# Design review: an antibody Fv against Agrococcus acetone carboxylase

The target is acetone carboxylase from Agrococcus, and the sequence used here may be one domain of it.

Target sequence: MLDGGSGEARCSASGCGATAAHALHWRNPRIHSADRVKTWAACDEHRETLAAWLRSRGFPVTATAFGETVERIA

Starting Fv: VH: EVQLLQSGAELVRPGALVKLSCKASGFSVKDNGIHWVKQRPEQGLEWFGWISPILDDLIYDPKFQGKASITADTSSNTAYLQLSSLTSEDTAVYYCAGPSVGLDGMGYWGQGTSVTVSS VL: DVLMTQTPLSLPVSLGDQASISCRSSQSLLDSNGNNLLEWYLQKPGQSPKLLIYKASNRESGVPDRFSGSGSGTDFTLKISRVEAEDLGVYYCFQDRKAPFTFGGGTKLEIK

Predicted complex (target, then binder):
């Protein structure tokens, strides 16, 4: 499903080669505190799909433009 | 059709290092992740740690931090548990297990690997 | 850490009896979606554990409907309506609400 990017502007959805326009910042509250934030890259097409997947597991998610960072998610 | 096949029994000396494997078929280690569970002889189940490549999660029960190293090789669809500085307290059966309901419920279990630490 | 306390430690039964096993957690197991992150497992002698119930009350595929889970927050119960010989073994509750994830101490269901 995912291929974590380092700084490449490609969507994290499996099999998608589209240019990322968004960053999805999220955390797993079962394991991590508000200060441990992880990031997926998303194209316009997959932004909502990936965000919904994360939220359905109880993970808080904040979307930004690609390249922006989020230090905390409550 | 899902199978988690664990490596064979280990008889080792104190202070040794052992690396246990858990090869999945019908189940993606990358997409699902793997728990490790310890059971000492005649005792209960003890959660040991969790790795999820898709979530970039790696976490241990603090009691086993420094003792254990959990890794996954997504290209071979295999998870590994490395145990170091073995003592008699490490004598146990070690299970790998994976979620069957999203990221919940350890519905798939390996057969267990027996590790015996004998002086 | 979330402490999981099971009672009783041993539950002797006759075949056909109803059995009830309690699990209490030191913290609420409710997540932000309203799910109780509590599971029940059965381990028969010489076998790997088997998932019976997830999210407190949902039966895993292939688990007979004589098994039911209930409870919320910190207080959970597993019931077996009519115990069969294949049900004998050790039952564990497990929480994956907050790491480190933890098992209860186990309840041995055995023939009296």
């Amino acid at each position: 499903m995912l291929d974590g990017g380092s700084g490449e502007a490609r969507c994290s959805a499996s099999g998608c080669g589209a240019t990322a326009a968004h960053a999805l910042h999220w955390r797993n509250p079962r394991i991590h505190s508000a200060d441990r934030v992880k990031t997926w890259a998303a194209c316009d097409e997959h932004r909502e799909t990936l965000a919904a997947w994360l939220r359905s597991r109880g993970f808080p998610v904040t979307a930004t433009a690609f390249g922006e960072t989020v230090e905390r998610i409550a | 059709e899902v199978q988690l096949l664990q490596s064979g029994a280990e008889l080792v000396r104190p202070g040794a290092l052992v690396k246990l494997s858990c090869k999945a078929s019908g189940f993606s280690v990358k997409d699902n992740g793997i728990h490790w569970v310890k059971q000492r002889p005649e005792q209960g189940l003890e959660w040991f740690g969790w790795i999820s490549p898709i979530l970039d999660d790696l976490i241990y029960d603090p009691k086993f931090q420094g003792k254990a190293s959990i890794t996954a090789d997504t290209s071979s669809n295999t998870a590994y548990l490395q145990l170091s500085s073995l003592t008699s307290e490490d004598t146990a059966v070690y299970y790998c297990a994976g979620p069957s309901v999203g990221l919940d419920g350890m519905g798939y279990w390996g057969q267990g690997t027996s590790v015996t630490v004998s002086s | 850490d979330v402490l999981m306390t099971q009672t009783p430690l041993s539950l002797p039964v006759s075949l056909g009896d109803q059995a009830s096993i309690s699990c209490r957690s030191s913290q609420s197991l409710l997540d932000s979606n309203g799910n109780n992150l509590l599971e029940w497992y059965l381990q028969k002698p010489g076998q790997s554990p088997k998932l019976l119930i997830y999210k407190a009350s949902n039966r895993e595929s292939g688990v007979p409907d004589r098994f039911s889970g209930s409870g919320s927050g910190t207080d959970f119960t597993l019931k077996i309506s009519r115990v069969e010989a294949e049900d004998l073994g050790v039952y564990y509750c497990f929480q994956d609400r907050k790491a480190p994830f933890t098992f209860g101490g186990g309840t041995k269901l055995e023939i009296k």

The site brings together strand residues Trp26, Lys38 and Trp40, helical residues Trp53, Arg55, Ser56 and Arg57, and loop residues Asn28, Arg30, Ile31, His32, Gly58 and Phe59. It is rich in aromatic and positively charged side chains.

Binder residues are marked HC (heavy chain) or LC (light chain), and unmarked residues belong to the target. Numbering is sequential along each chain. Every structure and outcome here is predicted, and none comes from a binding measurement.

## HC p.Gly102Leu with LC p.Glu60Phe/p.Asp96Tyr

This mutant comes out ahead of the starting Fv in the prediction. In CDR-L3, LC Asp96 has a salt bridge and a backbone hydrogen bond to Arg30, whereas tyrosine packs against that arginine. LC Ser32 gains a hydrogen bond to the Gly58 backbone.

HC position 102 in CDR-H3 only grazes Arg57 as either residue, and LC position 60 in CDR-L2 has no lasting contact before or after. No single substitution can take the credit, and all three pass into the current lead.

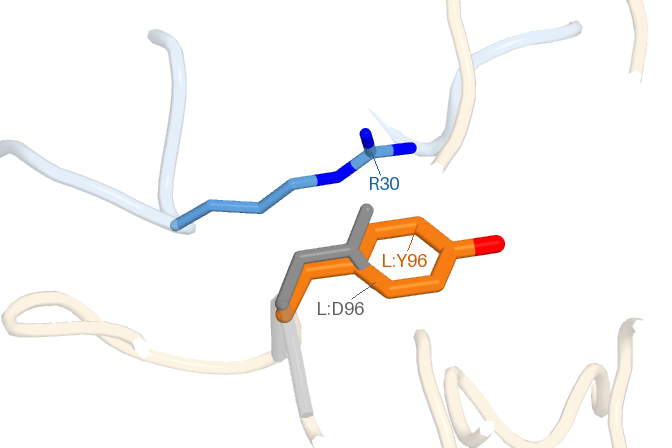
LC p.Asp96Tyr beside Arg30, with the old side chain gray, the new one orange and target residues blue. Throughout, dashed lines are the polar contacts of just the one model drawn; the text counts only contacts that most of the models share.

## HC p.Lys30Glu/p.Asp104Phe with LC p.Ala99Arg

Predicted affinity is far lower than for the current lead. In the lead, HC Lys30 in CDR-H1 hydrogen-bonds to the Leu2 backbone, HC Asp104 forms a salt bridge with Arg30, and LC Ala99 pairs backbones with Arg30 while touching Ile31. The mutant cannot be placed reliably. Removing an acid and adding an arginine near Arg30 may be electrostatically unfavorable.

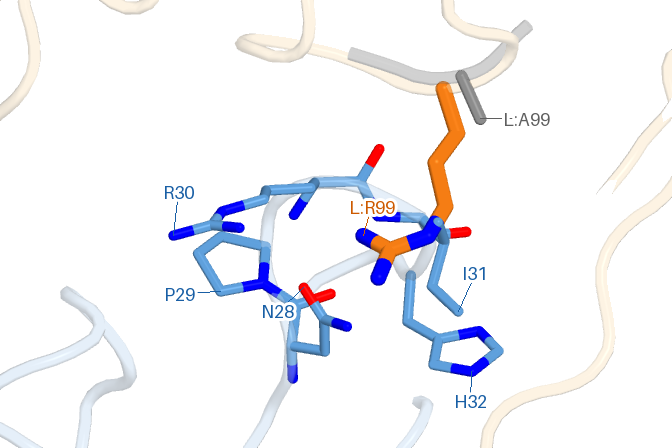
LC p.Ala99Arg laid onto the earlier pose, beside the target segment from Asn28 to His32.

## HC p.Asp57Ala/p.Leu103Ser with LC p.Phe101Tyr

The prediction puts this mutant far behind. HC Asp57 in CDR-H2 ordinarily hydrogen-bonds to Asn28, touches Ile31 and pairs with the charge of Lys38. HC Leu103 lies against Trp53 and Arg57, and LC Phe101 against Arg30 and Ile31. No dependable pose emerges, so the lost carboxylate and hydrophobic bulk are only plausible causes.

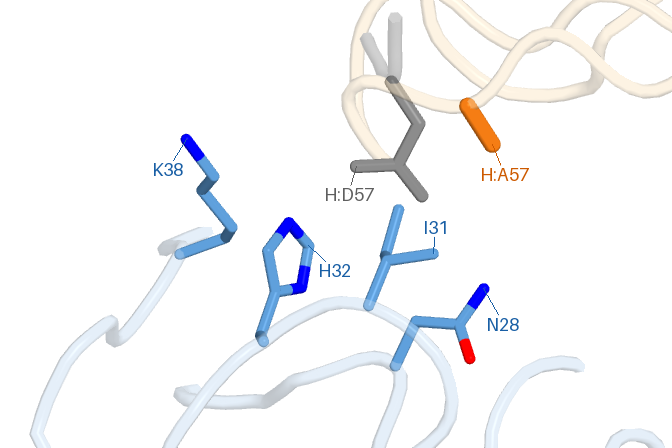
HC p.Asp57Ala with Asn28, Ile31, His32 and Lys38.

## HC p.Asp57Glu with LC p.Arg97Gln

Predicted affinity is higher, and this pair joins the current lead. The longer HC Glu57 keeps the Asn28 hydrogen bond and also packs against that residue, but lacks the aspartate's Ile31 contact and Lys38 salt bridge. LC Arg97 brushes Pro29 and Arg30, while glutamine brushes only Arg30. Removing a positive charge near Arg30 may help, although this mutant does not separate the two effects.

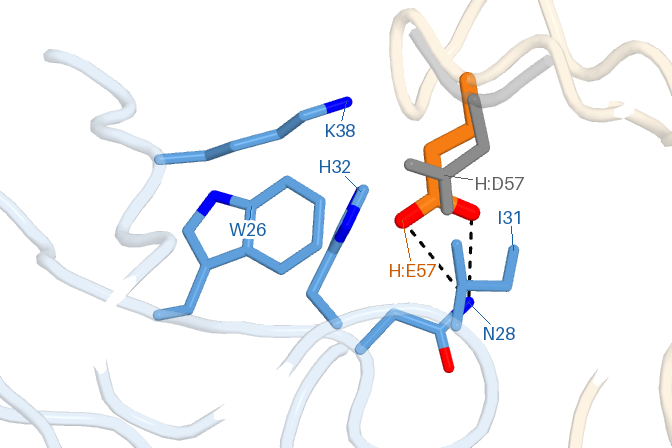
HC p.Asp57Glu among Trp26, Asn28, Ile31, His32 and Lys38.

## HC p.Glu57Asn with LC p.Asp31Phe/p.Tyr96Ile

This combination falls far behind in the prediction, with no trustworthy pose. In the lead, HC Glu57 engages Asn28, LC Asp31 in CDR-L1 skims Arg57 and Gly58, and LC Tyr96 now only grazes Arg30. Losing two acids that face a basic site may contribute.

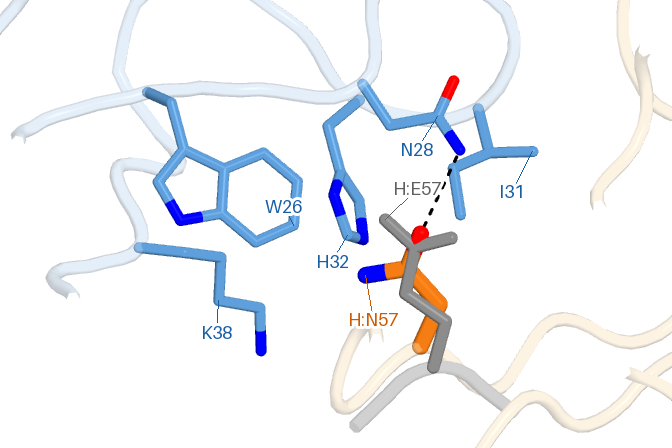
HC p.Glu57Asn with Trp26, Asn28, Ile31, His32 and Lys38.

## LC p.Leu30Val/p.Tyr96Asp

Predicted affinity is essentially unchanged, so the current lead stays. LC position 30 has no steady contact as either residue. Restoring LC Asp96 recovers its salt bridge to Arg30, while HC Asp104 loses its own, suggesting that the acids compete for one partner. New packing by HC Val101 on Trp53 and Arg57, and by HC Leu102 on Arg30, brings no net advantage.

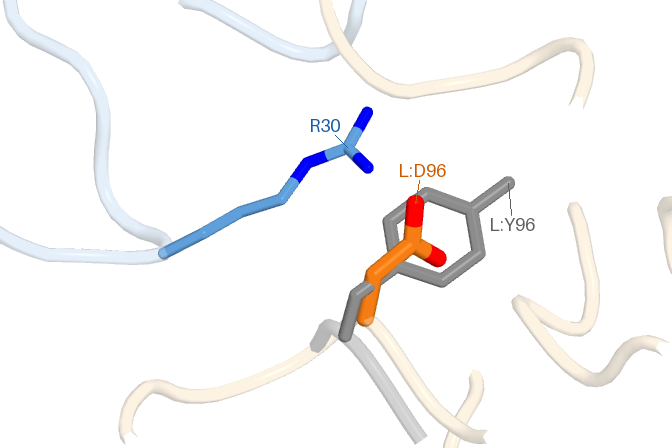
LC p.Tyr96Asp beside Arg30.

## HC p.Ile54Trp with LC p.Ser32Gly/p.Ala99Thr

Here predicted affinity is much lower. HC Ile54 in CDR-H2 rests on Trp40, whereas tryptophan also reaches Leu50 and Trp53 and makes backbone-mediated hydrogen bonds with Ser12 and Trp40. LC Thr99 preserves the backbone pairing with Arg30, but LC Gly32 loses the bond to Gly58. A more flexible CDR-L1 could be costly, though the contacts do not explain so large a drop.

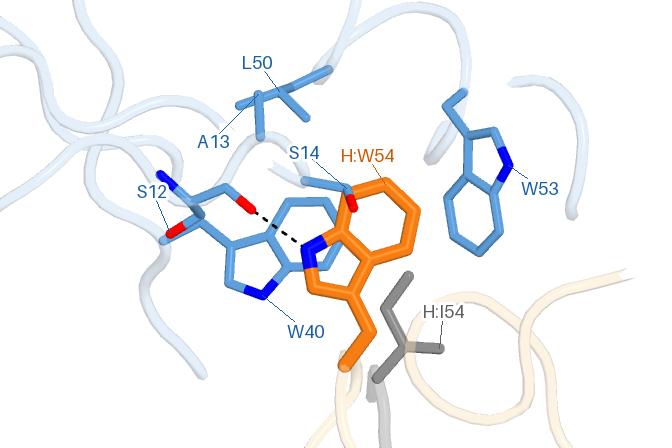
HC p.Ile54Trp with Ser12, Ala13, Ser14, Trp40, Leu50 and Trp53.

## HC p.Ile54Leu/p.Asp56Thr

These CDR-H2 substitutions come out behind in the prediction. HC Leu54 adds Trp53 to the existing Trp40 contact, and HC Thr56 retains the backbone hydrogen bond to Lys38. Elsewhere, LC Ser32 lets go of Gly58. That loss, or the removal of negative charge near Lys38, may outweigh the extra packing.

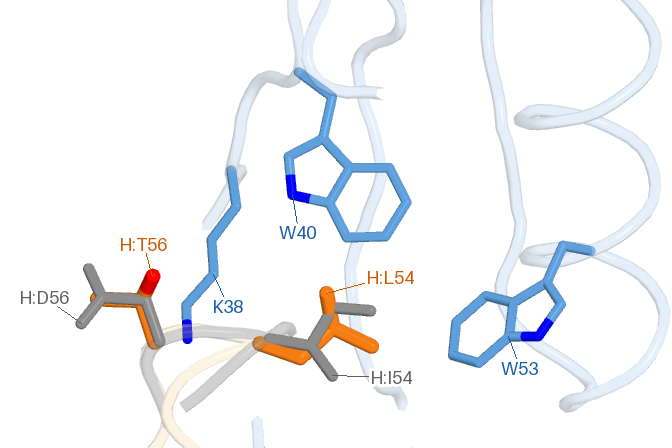
HC p.Ile54Leu/p.Asp56Thr beside Lys38, Trp40 and Trp53.

## HC p.Gly33Ala with LC p.Gln97Arg

The mutant has lower predicted affinity than the current lead. HC position 33 in CDR-H1 makes no persistent contact either way, and LC Arg97 merely adds a light touch on Pro29 to that on Arg30. The result fits the idea that positive charge is unwelcome here, but an effect of the alanine cannot be excluded.

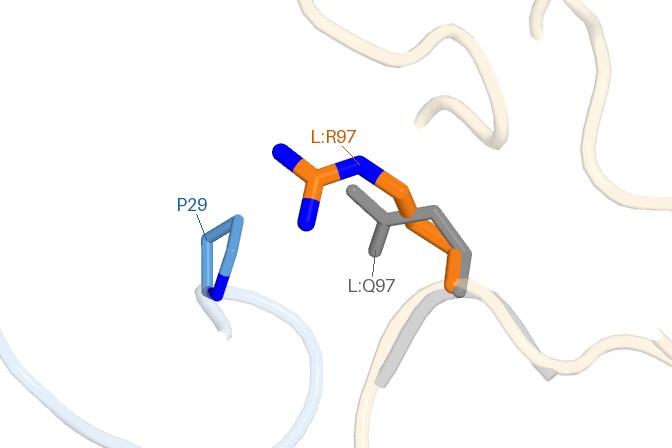
LC p.Gln97Arg near Pro29.

## HC p.Asp104Tyr with LC p.Tyr96Thr

In the prediction, this pair lands far behind. HC Asp104 in the lead forms salt bridges with Arg30 and Arg57, which tyrosine trades for Arg30 packing and an Asn28 hydrogen bond. LC Thr96 replaces a glancing contact with hydrogen bonds to Arg30.

Neither position now offers that arginine an acid, a likely cost. Losses elsewhere include the HC Leu55 contact with Trp40 and the LC Ser32 bond to Gly58.

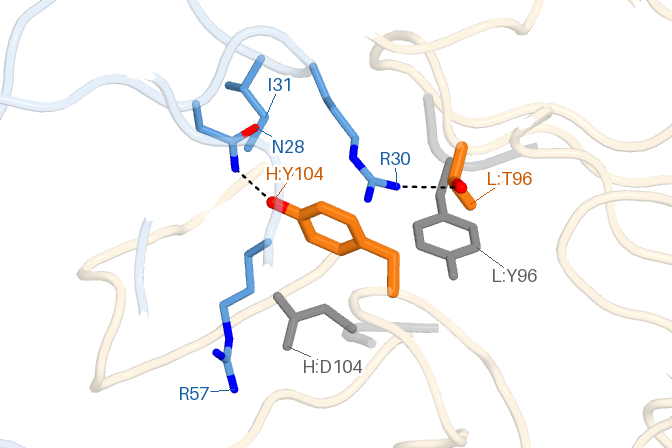
HC p.Asp104Tyr and LC p.Tyr96Thr with Asn28, Arg30, Ile31 and Arg57.

## HC p.Asp104Asn with LC p.Tyr96Glu/p.Phe101Trp

This mutant comes out ahead in the prediction and becomes the current lead. HC Asn104 gives up both salt bridges and has no steady contact. However, LC Glu96 supplies a salt bridge and a backbone hydrogen bond to Arg30, which the tyrosine only grazed. The larger LC Trp101 covers Ile31 as well as Arg30.

CDR-H3 also engages differently: HC Val101 packs against Trp53 and makes a backbone hydrogen bond to Arg57, while HC Leu102 makes one to Arg30. The heavy-chain acid appears dispensable when the light chain supplies one, although the gain belongs to all three substitutions together.

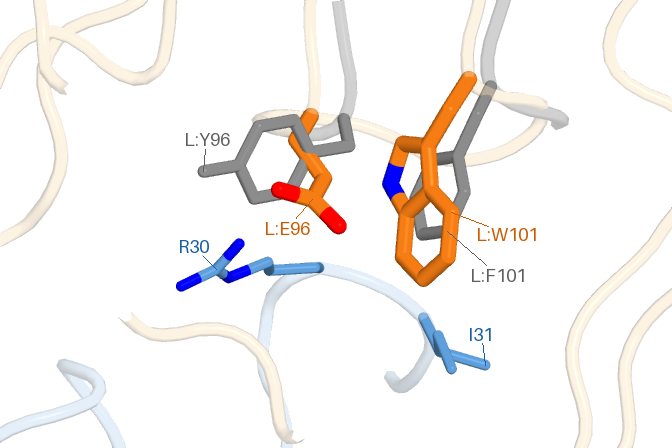
LC p.Tyr96Glu/p.Phe101Trp beside Arg30 and Ile31.

## HC p.Leu102Val with LC p.Asn33Trp/p.Leu37Phe

Predicted affinity drops far below that of the current lead. HC Leu102 packs against Arg30 and Phe59 in addition to its backbone bond, while the shorter, beta-branched valine holds no contact. LC Trp33 loses the asparagine's bond to the Arg55 backbone and only skims Gly58. LC Phe37 still touches Arg30, as leucine does. LC Ser32, LC Glu96 and LC Trp101 also lose contacts, suggesting a wider disturbance.

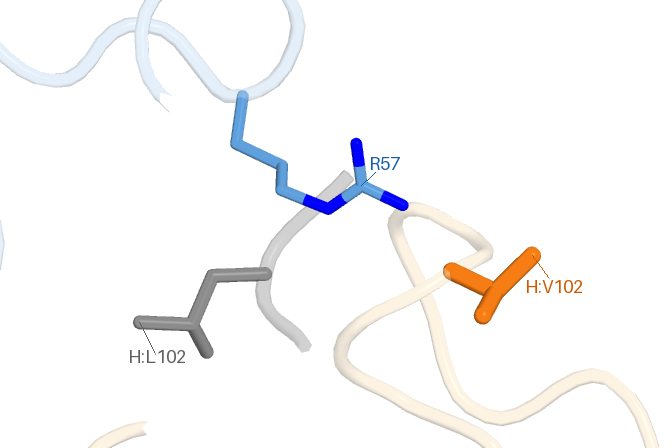
HC p.Leu102Val near Arg57, with the old binder laid onto the new pose.

## LC p.Asn33Thr/p.Leu37Tyr/p.Trp101Asp

These substitutions leave the Fv far behind in the prediction, without a reliable pose. They replace the asparagine that bonds to Arg55 and two side chains that pack around Arg30. Although aspartate complements the site's charge, it probably cannot replace the broad surface that LC Trp101 offers Arg30 and Ile31.

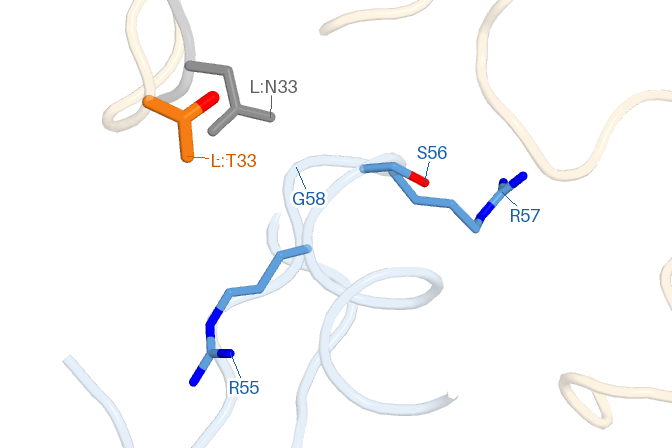
LC p.Asn33Thr beside Arg55, Ser56, Arg57 and Gly58.

## HC p.Leu102Phe with LC p.Asn33Ser/p.Ala99Glu

Much lower affinity is predicted, and the binding geometry is uncertain. HC Leu102 and LC Ala99 both bond to Arg30 in the lead, so larger replacements may crowd that loop. LC Ser33 may be too short to reach the Arg55 backbone. Neither explanation is tested separately.

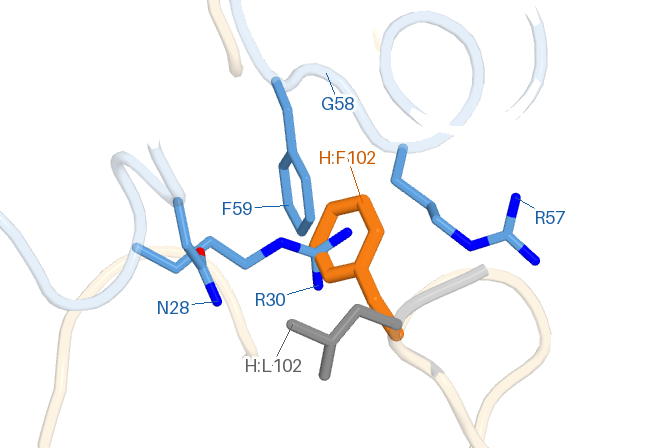
HC p.Leu102Phe laid onto the earlier pose, with Asn28, Arg30, Arg57, Gly58 and Phe59.

## HC p.Leu55Phe/p.Glu57Phe with LC p.Leu37Val

This mutant trails far behind in the prediction and has no convincing placement. In the lead, HC Leu55 nestles among Trp26, Trp40, Trp53 and Phe59, while HC Glu57 contacts Asn28, Ile31 and Lys38. Phenylalanine may fit the aromatic cluster poorly and cannot reproduce the glutamate's polar bonds. Shortening LC Leu37 may also reduce packing on Arg30.

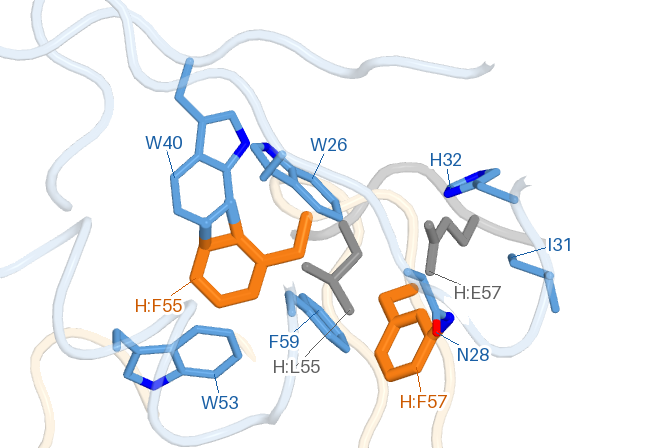
HC p.Leu55Phe/p.Glu57Phe among Trp26, Asn28, Ile31, His32, Trp40, Trp53 and Phe59.

## HC p.Leu102Glu with LC p.Asp31Glu/p.Leu37Gln

Predicted affinity is far lower for this more polar mutant. LC Glu31 gains a salt bridge to Arg30, where aspartate only brushes Arg57 and Gly58. Yet HC Glu102 loses the leucine's hold on Arg30 and Phe59, and LC Gln37 scarcely reaches Arg30. Hydrogen bonds from LC Ser32, LC Asn33 and LC Glu96 also disappear. Extra charge pairing seems a poor substitute for hydrophobic packing here.

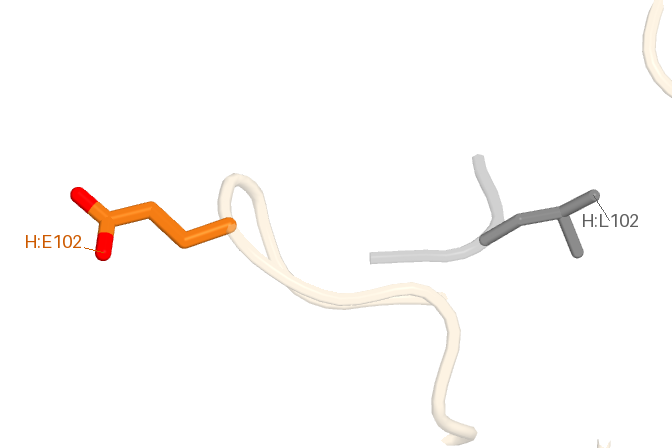
HC p.Leu102Glu, with the old binder laid onto the new pose and no target residue close enough to draw.

## HC p.Asp56Glu/p.Leu102Val with LC p.Glu96Asp

These conservative substitutions come out far behind in the prediction. HC Glu56 keeps the backbone bond to Lys38, and LC Asp96 keeps both interactions with Arg30. HC Val102 again disengages, while HC Val101 loses Trp53 and LC Trp101 loses Arg30. The leucine-to-valine change is the likeliest cause, though it is never tested alone.

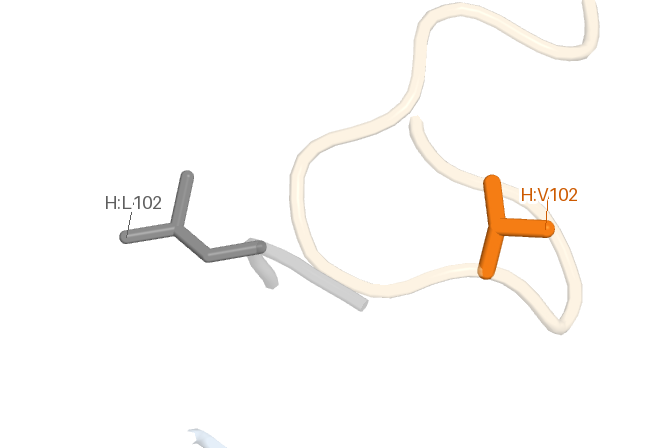
HC p.Leu102Val, with the old binder laid onto the new pose and no target residue within drawing range.

## The resulting design

The best design overall carries HC p.Asp57Glu/p.Gly102Leu/p.Asp104Asn and LC p.Glu60Phe/p.Asp96Glu/p.Arg97Gln/p.Phe101Trp. Its predicted affinity is far higher than that of the starting Fv, and its interface is modelled with confidence.

Final Fv: VH: EVQLLQSGAELVRPGALVKLSCKASGFSVKDNGIHWVKQRPEQGLEWFGWISPILDELIYDPKFQGKASITADTSSNTAYLQLSSLTSEDTAVYYCAGPSVLLNGMGYWGQGTSVTVSS VL: DVLMTQTPLSLPVSLGDQASISCRSSQSLLDSNGNNLLEWYLQKPGQSPKLLIYKASNRFSGVPDRFSGSGSGTDFTLKISRVEAEDLGVYYCFQEQKAPWTFGGGTKLEIK

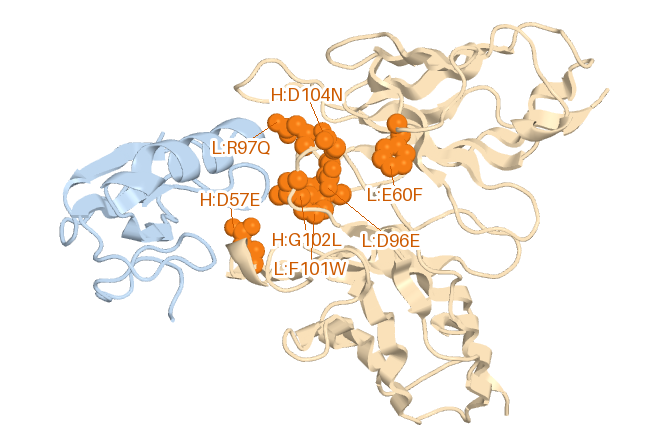
The final complex, with the target pale blue, the binder pale orange and side chains that differ from the start as orange spheres.

## What the predictions favor

The predictions favor surrounding Arg30 with both an acid and nonpolar surface. LC Glu96 supplies the charge, while HC Leu102, LC Leu37 and LC Trp101 supply the packing. Small LC Ala99 pairs with the arginine's backbone and joins HC Ile59 against Ile31.

On the aromatic patch, they favor aliphatic side chains: HC Leu55 at the center, with HC Ile54 and HC Val101 against Trp53 and HC Leu103 on nearby Arg57. Polar contacts complete the interface, with acidic HC Glu57 meeting Asn28 and Lys38, and LC Ser32 and LC Asn33 bonding to the backbones of Gly58 and Arg55.

Because every mutant combines substitutions, individual preferences remain inferences. With that limit, the predictions argue against leaving Arg30 without an acid, placing arginine in CDR-L3, replacing the leucines around Arg30, or putting aromatics into CDR-H2 at HC positions 54, 55 and 57.